# Changing an antibody Fv against probable enoyl-CoA hydratase 1

Target, probable enoyl-CoA hydratase 1 from Alphaproteobacteria: MKRLPNTPPRLLFPDQLPALAGTELGRSAWHEIPQALIDDFAAINGDDQWIHVDTARADRERGGTIAHAFLVLSLMSAMTREIARYQGISHGFNYGFDQLRFTSPVPCGARIRLIETLASVERRQAGLLVRRNCVVEVENQERPAVVCDWLILLVTAA

Starting Fv, with VH and VL each numbered sequentially: VH: QVQLVQSGAEVKKPGASVKVSCKASGYTSTSYYLNWMRQAPGQGLEWMGWILPLLRMTTYADKFQGRVTFTLDTSISTAYMELSRLRSDDTAVYYCARLLDNSPRSKDYWGQGTLVTVSS VL: DVVMTQSPLSLPVTLGQPASISCRSSQSVVYSYGNNRLHWYLQKPGQSPQLLIYLASNRDSGVPDRFSGSGSGTDFTLKISRVEAEDVGVYYCMQYLGLPVTFGQGTKLEIK

Backbone model:
Amino acid sequence: MKRLPNTPPRLLFPDQLPALAGTELGRSAWHEIPQALIDDFAAINGDDQWIHVDTARADRERGGTIAHAFLVLSLMSAMTREIARYQGISHGFNYGFDQLRFTSPVPCGARIRLIETLASVERRQAGLLVRRNCVVEVENQERPAVVCDWLILLVTAA
Amino acid sequence: QVQLVQSGAEVKKPGASVKVSCKASGYTSTSYYLNWMRQAPGQGLEWMGWILPLLRMTTYADKFQGRVTFTLDTSISTAYMELSRLRSDDTAVYYCARLLDNSPRSKDYWGQGTLVTVSS
Amino acid sequence: DVVMTQSPLSLPVTLGQPASISCRSSQSVVYSYGNNRLHWYLQKPGQSPQLLIYLASNRDSGVPDRFSGSGSGTDFTLKISRVEAEDVGVYYCMQYLGLPVTFGQGTKLEIK
Repeated sequence: MKRLPNTPPRLLFPDQLPALAGTELGRSAWHEIPQALIDDFAAINGDDQWIHVDTARADRERGGTIAHAFLVLSLMSAMTREIARYQGISHGFNYGFDQLRFTSPVPCGARIRLIETLASVERRQAGLLVRRNCVVEVENQERPAVVCDWLILLVTAA
Repeated sequence: QVQLVQSGAEVKKPGASVKVSCKASGYTSTSYYLNWMRQAPGQGLEWMGWILPLLRMTTYADKFQGRVTFTLDTSISTAYMELSRLRSDDTAVYYCARLLDNSPRSKDYWGQGTLVTVSS
Repeated sequence: DVVMTQSPLSLPVTLGQPASISCRSSQSVVYSYGNNRLHWYLQKPGQSPQLLIYLASNRDSGVPDRFSGSGSGTDFTLKISRVEAEDVGVYYCMQYLGLPVTFGQGTKLEIK
């Protein structure tokens, strides 16, 4: 089995983004979602439902535990850093989502990855509002775990 | 199959630092905690802390806070443990390990250990 | 910190006889829905620790069935039904419910 590739992210400057509209920015590596991570997230966010943390019952009744949808969503922040790093900015604000759907569960031990396509760039007073079409895939499943538009405000210059 | 291979034995003087490497080979997920333990000669095992590579999160046992640093070089699938201001009682075998966590087909993986000897 | 206390610390055993090792935690190591976050390890001379029993009672792959684990909450036992020469080493219990992760002091099993 090959080691996971360590592909560096694209370095993107604000003035490059309009020309990239409609193109795929990249894909993260595959990442497993282990039970230890699910358990820790359950402790942090207070959602310790049996479907996430009761491995005995989940194995018996569902074929295993599943990751929280919010855990999968939150991991997009880590996975996006593998795809693109925005340069020439002060910082980025997580501005919001459009059309966010959790379209299938992620079983414990499954591998996920993020795919980002640049949809549009809109000039705002504080900088650029970047819309990305995002899909979180689950390895060996046709239905994704997450589909959304993900908006980030790139705050330019201070 | 995952294998954790550690750097070779080191001899250090008191006050120096040591940096032990732990290279993962085979398939390795970055979302598993990588633990660091040590074992002084004739003594039991002591947990030093862990790192979660995907989130770049580290937790250090209180005893080592301020003296230990865990780092990563993901380009070569290698984690590092650096322990500073060494004392003679830091003489130990240092281990990296990925511990079983009740995931499907989860397994326990330990490095072979790295002897660090601190002597004047 | 969760203190893990093993007994005995030294365990000389006649080949072929049973052995029993106790591990007691200073507070419960039960995670949600009854899962005991307690593992047992064997460290053979000159080797890294090797997992024997996970979650108090489950044998790891390849571990002979003469090894068994039992207990819940704060009191745990590792049993070897019939000690063989290859069982020599130091046995540790480990909890990972609370941080820091902590180990028992170790039980050195020797053949008399």

All structures and binding outcomes here were predicted by computation, not measured.

## VH p.Tyr27Lys/p.Ser103Asn

The predicted interaction with the target suffered greatly in this variant. In the starting design, VH Tyr27 lay against target Met1 and Arg111, while VH Ser103 touched target Pro34 and hydrogen-bonded to the Gln35 backbone. The variant could not be placed reliably, so the cause was unclear. The starting design remained the baseline.

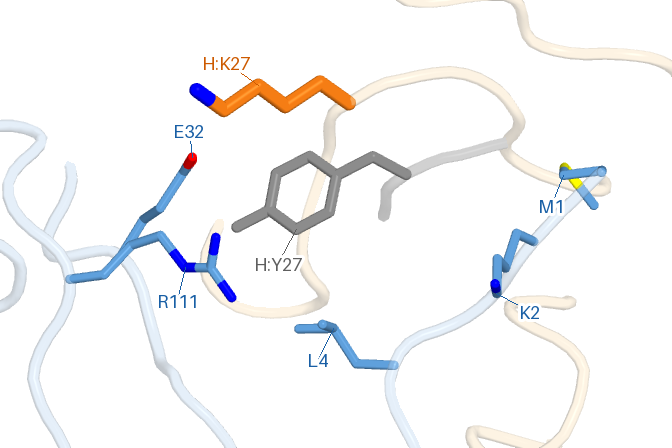
VH p.Tyr27Lys, with the old side chain gray, the new one orange, and target residues including Met1 and Arg111 blue. The close-ups each come from a single predicted structure, whose polar contacts are dashed; some don't hold up in repeat predictions, and the text doesn't count them.

## VH p.Thr30Asp/p.Pro104Asn

Put simply, these changes were predicted to make the Fv stick far less tightly. VH Thr30 had hydrogen-bonded to target His31, and VH Pro104 had rested on target Cys108. Again no trustworthy complex emerged, and neither change was kept.

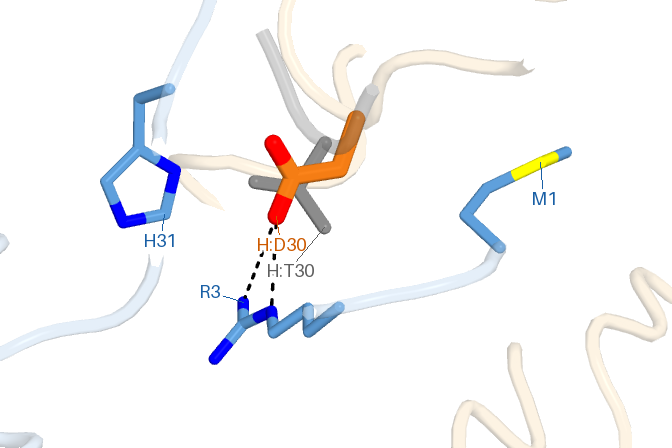
VH p.Thr30Asp with target Met1, Arg3 and His31.

## VH p.Leu52Phe/p.Leu54Phe and VL p.Tyr31Phe/p.Ser32Arg

The predicted effect was stronger binding. In CDR-H2, VH Leu52 had only grazed target Leu37, whereas phenylalanine packed against Pro34 and Leu37. VH Phe54 kept its predecessor's contact with target His31 and added Leu75, Ala78 and Met79, suggesting that broad rings covered this largely nonpolar surface better.

VL Arg32 formed a salt bridge with target Asp48, which serine had scarcely reached. VL Phe31 stayed against target Asp39 but lost Val53. The Fv also shifted, and no single change could be credited. All four entered the baseline.

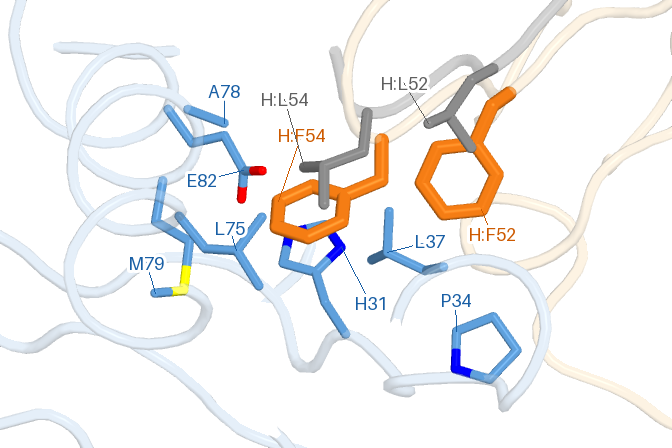
VH p.Leu52Phe/p.Leu54Phe with target His31, Pro34, Leu37, Leu75, Ala78 and Met79.

## VH p.Asn102Gly and VL p.Tyr33Asn

Next to the baseline, this variant was predicted to bind worse. VL Tyr33 had hydrogen-bonded to the backbone of target Asp48 and Trp50 and lain across Gln49, Trp50, Val53 and Asp54. The shorter asparagine reached only Val53. VH Gly102 kept a backbone hydrogen bond to target Thr55 but lost the side-chain bond to Asp39. Either loss could have mattered, and the baseline stood.

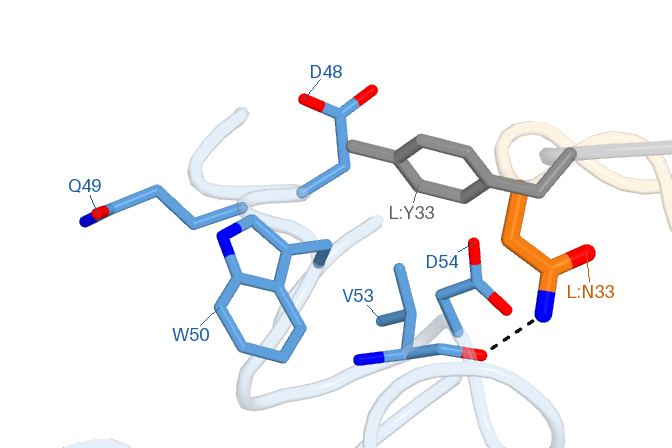
VL p.Tyr33Asn with target Asp48, Gln49, Trp50, Val53 and Asp54.

## VH p.Phe52Val/p.Arg56Tyr

For binding to the target, this pair was computed to be unfavorable. VH Val52 lost the ring's packing against target Pro34 and Leu37, and VH Leu55 also left Leu37. VH Tyr56 removed a positive charge near target Arg81 and Arg85 but found no lasting contact. Lost packing plausibly outweighed any relief from repulsion, and the pair was dropped.

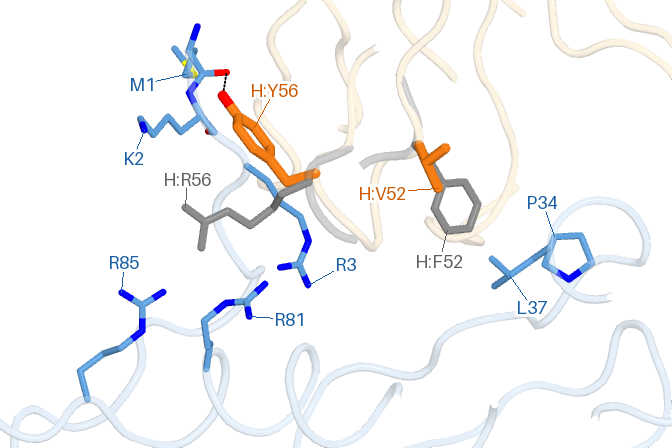
VH p.Phe52Val/p.Arg56Tyr with target Pro34, Leu37, Arg81 and Arg85.

## VL p.Tyr33Asn/p.Arg37Lys

If tested, this variant was expected to come out far behind the baseline. VL Asn33 touched target Val53 and Asp54 and bonded to the Val53 backbone, but lacked tyrosine's hold on Asp48, Gln49 and Trp50. VL Lys37 preserved arginine's salt bridge with target Asp39, so the contacts did not explain the size of the decline. Neither change was retained.

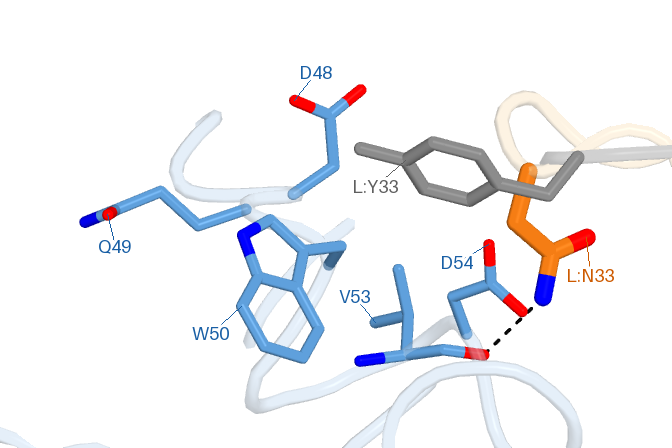
VL p.Tyr33Asn with target Asp48, Trp50, Val53 and Asp54.

## VL p.Arg32Ile/p.Tyr33Asn

The modelled interaction with the target was essentially unaffected. VL Ile32 gave up the salt bridge to target Asp48 but packed against Ala42 and Asp48. VL Asn33 again reached only target Val53, and VH Arg105 lost a salt bridge with target Asp59. Isoleucine's packing may have compensated, and VL Tyr33 was evidently replaceable in this setting. The baseline did not change.

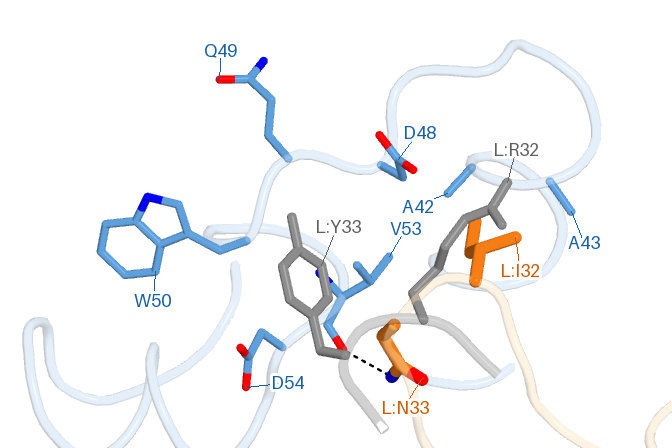
VL p.Arg32Ile/p.Tyr33Asn with target Ala42, Asp48, Trp50 and Val53.

## VH p.Arg105Lys and VL p.Asn35Tyr

In short, this pair was predicted to make the Fv stick more tightly. In CDR-L1, VL Asn35 had merely brushed target Val53. Tyrosine packed against target Asp54 and Ala56 and hydrogen-bonded to Asp54 and the backbone of Thr55 and Ala56. VH Lys105 lost the salt bridge to target Asp59 and gained nothing, making tyrosine, with its long reach and polar tip, the likelier contributor. Both changes joined the baseline.

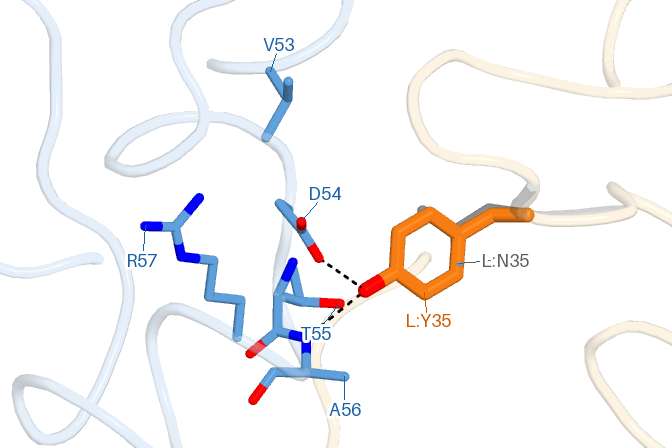
VL p.Asn35Tyr with target Val53, Asp54, Thr55 and Ala56.

## VH p.Tyr32Ser and VL p.Tyr35Ala

The expected effect was weaker binding. VH Tyr32 had hydrogen-bonded to target Glu32 and packed against Glu32 and Pro34, which serine hardly reached. VL Ala35 lost hold of target Asp54 through Ala56. The Fv shifted, and VH Arg98 gained a salt bridge with target Glu32, apparently too little to replace the rings. The baseline kept both tyrosines.

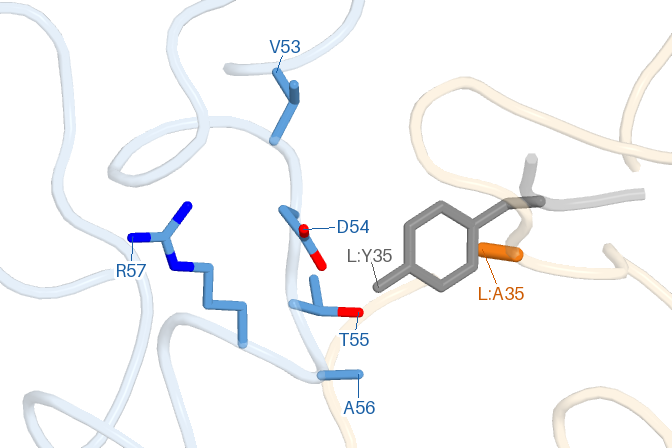
VL p.Tyr35Ala with target Asp54, Thr55 and Ala56.

## VH p.Ser31Trp/p.Phe54Ile

Compared with the baseline, this variant was predicted to bind far worse. VH Trp31 exchanged serine's contacts with target Glu32 for a hydrogen bond to His31 and packing against His31, Ile33, Leu75, Met79 and Ile112. VH Ile54 retained only target Ala78. The Fv shifted, parting VH Phe52 from target Pro34 and VH Leu55 from target Leu37. The bulky tryptophan may have gained its contacts at its neighbors' expense. Both changes were discarded.

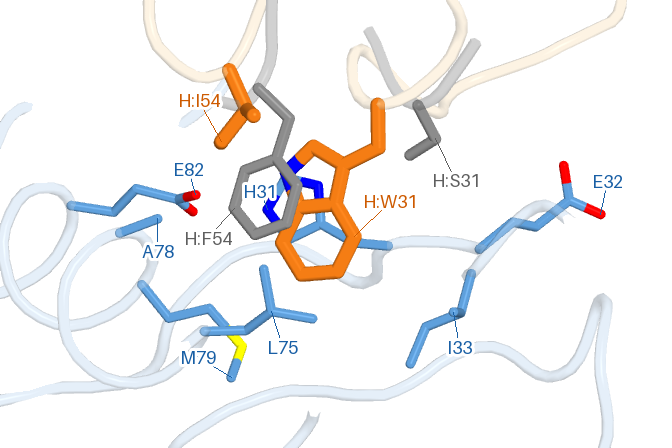
VH p.Ser31Trp/p.Phe54Ile with target His31, Glu32, Leu75, Ala78 and Met79.

## VH p.Pro53Asn/p.Lys105Arg and VL p.Arg32Ile/p.Tyr35Gln

Against this target, the combination was computed to be unfavorable. VL Gln35 offered only a hydrogen bond to target Thr55 in place of tyrosine's broader grip. VL Ile32 touched target Asp48 and Val53 without a salt bridge. Neither VH position made steady contact before or after, though replacing proline could have loosened CDR-H2. The Fv also shifted, separating VH Tyr32 from target Glu32. The baseline was retained.

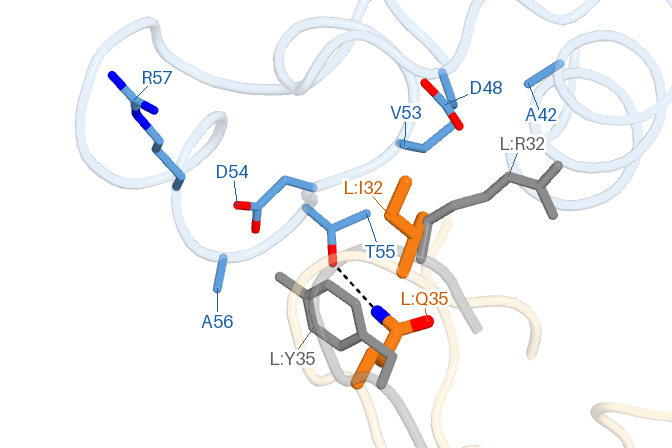
VL p.Arg32Ile/p.Tyr35Gln with target Asp48, Val53, Asp54 and Thr55.

## VH p.Arg56Leu/p.Asn102His

In a test, this variant was expected to trail the baseline. VH Leu56 removed the charge near target Arg81 and Arg85 but made no stable contact. VH His102 kept asparagine's bonds to target Asp39 and Thr55, added one to the Val53 backbone, and packed against Gln35 and Thr55. These apparent gains left the result unexplained, and neither change was adopted.

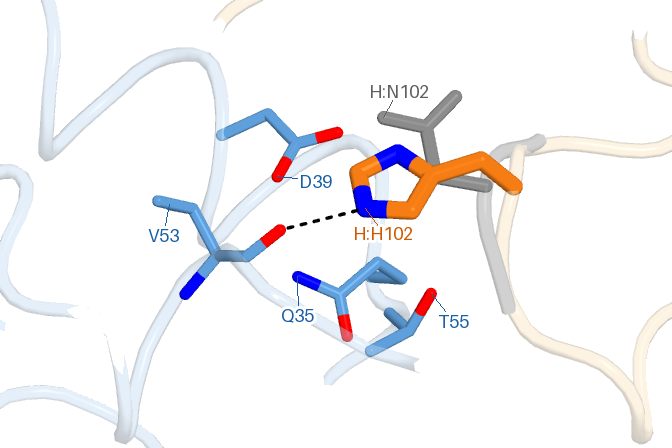
VH p.Asn102His with target Gln35, Asp39, Val53 and Thr55.

## VH p.Phe54Leu and VL p.Tyr33Lys

The predicted interaction suffered severely. VH Leu54 touched target His31 but no longer Leu75, Ala78 or Met79, and neighboring VH Phe52 and Leu55 also lost packing. VL Lys33 kept contacts with target Asp48, Val53 and Asp54 but lost Gln49 and Trp50. Removing a ring from each chain probably weakened both patches at once. The baseline stood.

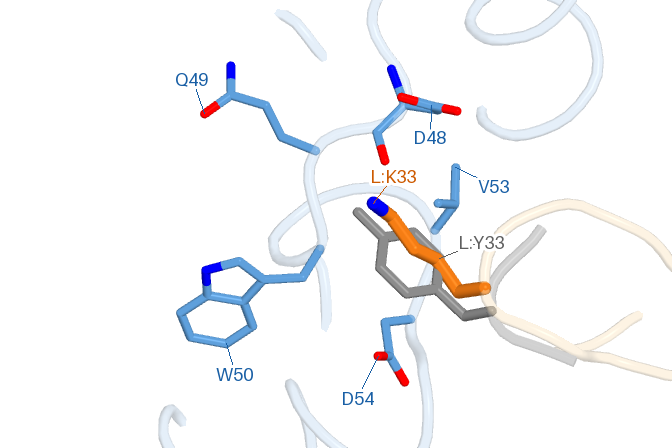
VL p.Tyr33Lys with target Asp48, Gln49, Trp50, Val53 and Asp54.

## VH p.Ser31Asp and VL p.Val101Tyr

Put simply, these changes were predicted to tighten the Fv's hold. In CDR-H1, VH Asp31 preserved serine's packing and backbone hydrogen bond at target Glu32, while adding packing and a hydrogen bond to target His31. A compact carboxylate plausibly suited that histidine, although VH Phe54 lost target Leu75. VL position 101 made no steady contact with either side chain, but an indirect contribution remained possible. Both changes entered the baseline.

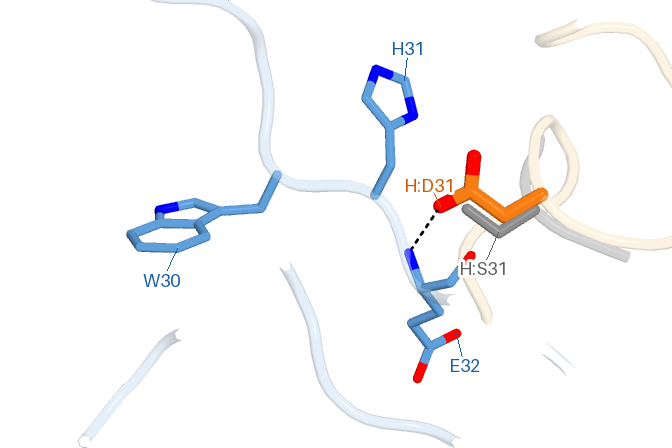
VH p.Ser31Asp with target Trp30, His31 and Glu32.

## VH p.Asp31Ser/p.Phe52Trp/p.Phe54Tyr/p.Arg56Lys

The computed effect was much weaker binding. VH Ser31 lost target His31, VH Trp52 lost target Pro34, and VH Lys56 lost arginine's packing against target Arg81. VH Tyr54 gained hydrogen bonds to target His31, Glu82 and the Met79 backbone, but VH Leu55 moved from target Leu37 and Leu75 to Ala78. The new polar bonds seemingly could not repay the disturbed packing, and the variant was set aside.

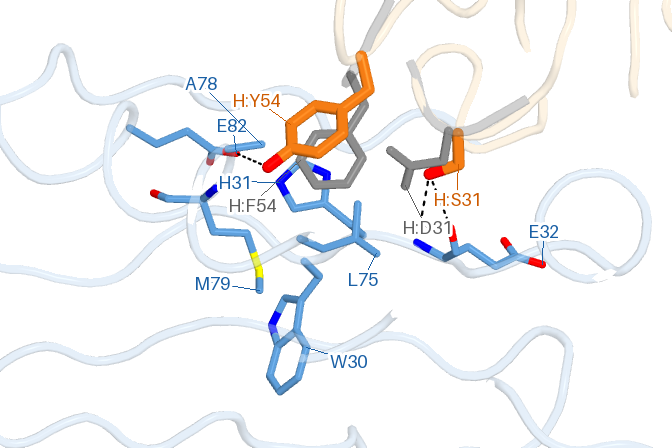
VH p.Asp31Ser/p.Phe54Tyr with target His31, Glu32, Met79 and Glu82.

## VH p.Thr28Leu/p.Thr30Val/p.Asp31Ser/p.Phe54His

Beside the baseline, this variant was predicted to bind far worse. VH position 28 stayed peripheral, while VH Val30 lacked threonine's hydrogen bond to target Arg3. VH Ser31 again lost target His31. VH His54 bonded to that histidine but left target Ala78 and Met79, suggesting that a smaller, polar ring fitted this patch poorly. None of the changes was kept.

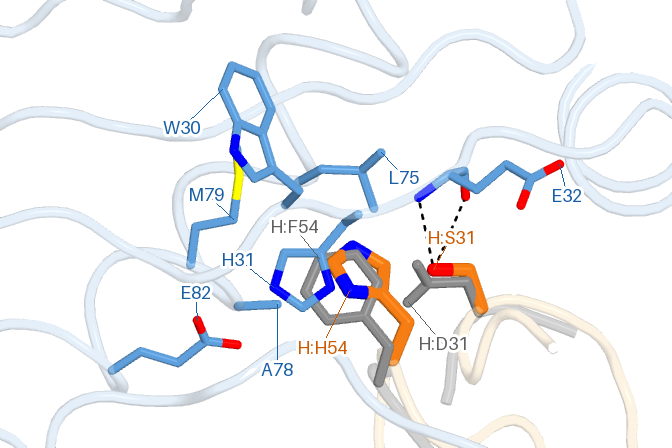
VH p.Asp31Ser/p.Phe54His with target His31, Glu32, Ala78 and Met79.

## The final design and what the predictions favored

The best design carried VH p.Ser31Asp/p.Leu52Phe/p.Leu54Phe/p.Arg105Lys and VL p.Tyr31Phe/p.Ser32Arg/p.Asn35Tyr/p.Val101Tyr. Its interface was modelled with confidence, and it was predicted to bind far better than the start.

Final sequence: VH: QVQLVQSGAEVKKPGASVKVSCKASGYTSTDYYLNWMRQAPGQGLEWMGWIFPFLRMTTYADKFQGRVTFTLDTSISTAYMELSRLRSDDTAVYYCARLLDNSPKSKDYWGQGTLVTVSS VL: DVVMTQSPLSLPVTLGQPASISCRSSQSVVFRYGYNRLHWYLQKPGQSPQLLIYLASNRDSGVPDRFSGSGSGTDFTLKISRVEAEDVGVYYCMQYLGLPYTFGQGTKLEIK

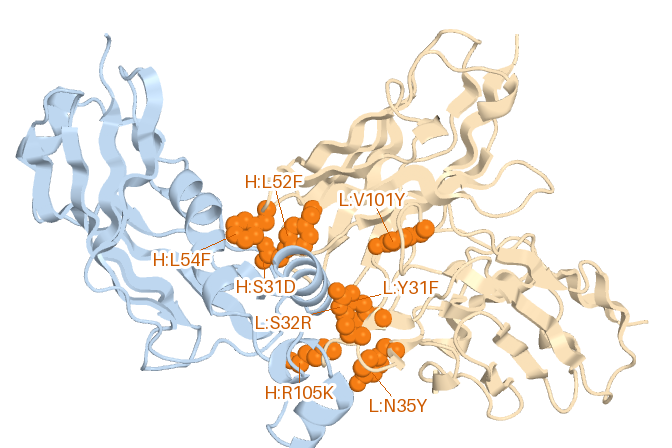
The final complex, with the target pale blue, the Fv pale orange, and side chains differing from the start as orange spheres.

In VH, the predictions favored phenylalanines at 52 and 54, with Leu55, covering the mostly nonpolar surface of target Pro34, Leu37, Leu75, Ala78 and Met79. Beside them, compact VH Asp31 and aromatic VH Tyr32 supplied hydrogen bonds to target His31 and Glu32. VH Tyr33 and Asp101, never varied, held the target helix around Ala36.

In VL, they favored tyrosines at 33 and 35, combining packing with bonds to the target backbone between Asp48 and Ala56. VL Arg32 and Arg37 complemented target Asp48 and Asp39, although VL Ile32 paired with Asn33 was tolerated.

Because changes always came in groups, these preferences remained inferences. The predictions argued against smaller or more polar side chains at VH 54, valine or tryptophan at VH 52, great bulk at VH 31, and shortening VL Tyr35. No variant replacing VH Arg56 improved, despite its positively charged neighbors on the target. Overall, the predictions favored adding contacts while preserving the existing aromatic packing.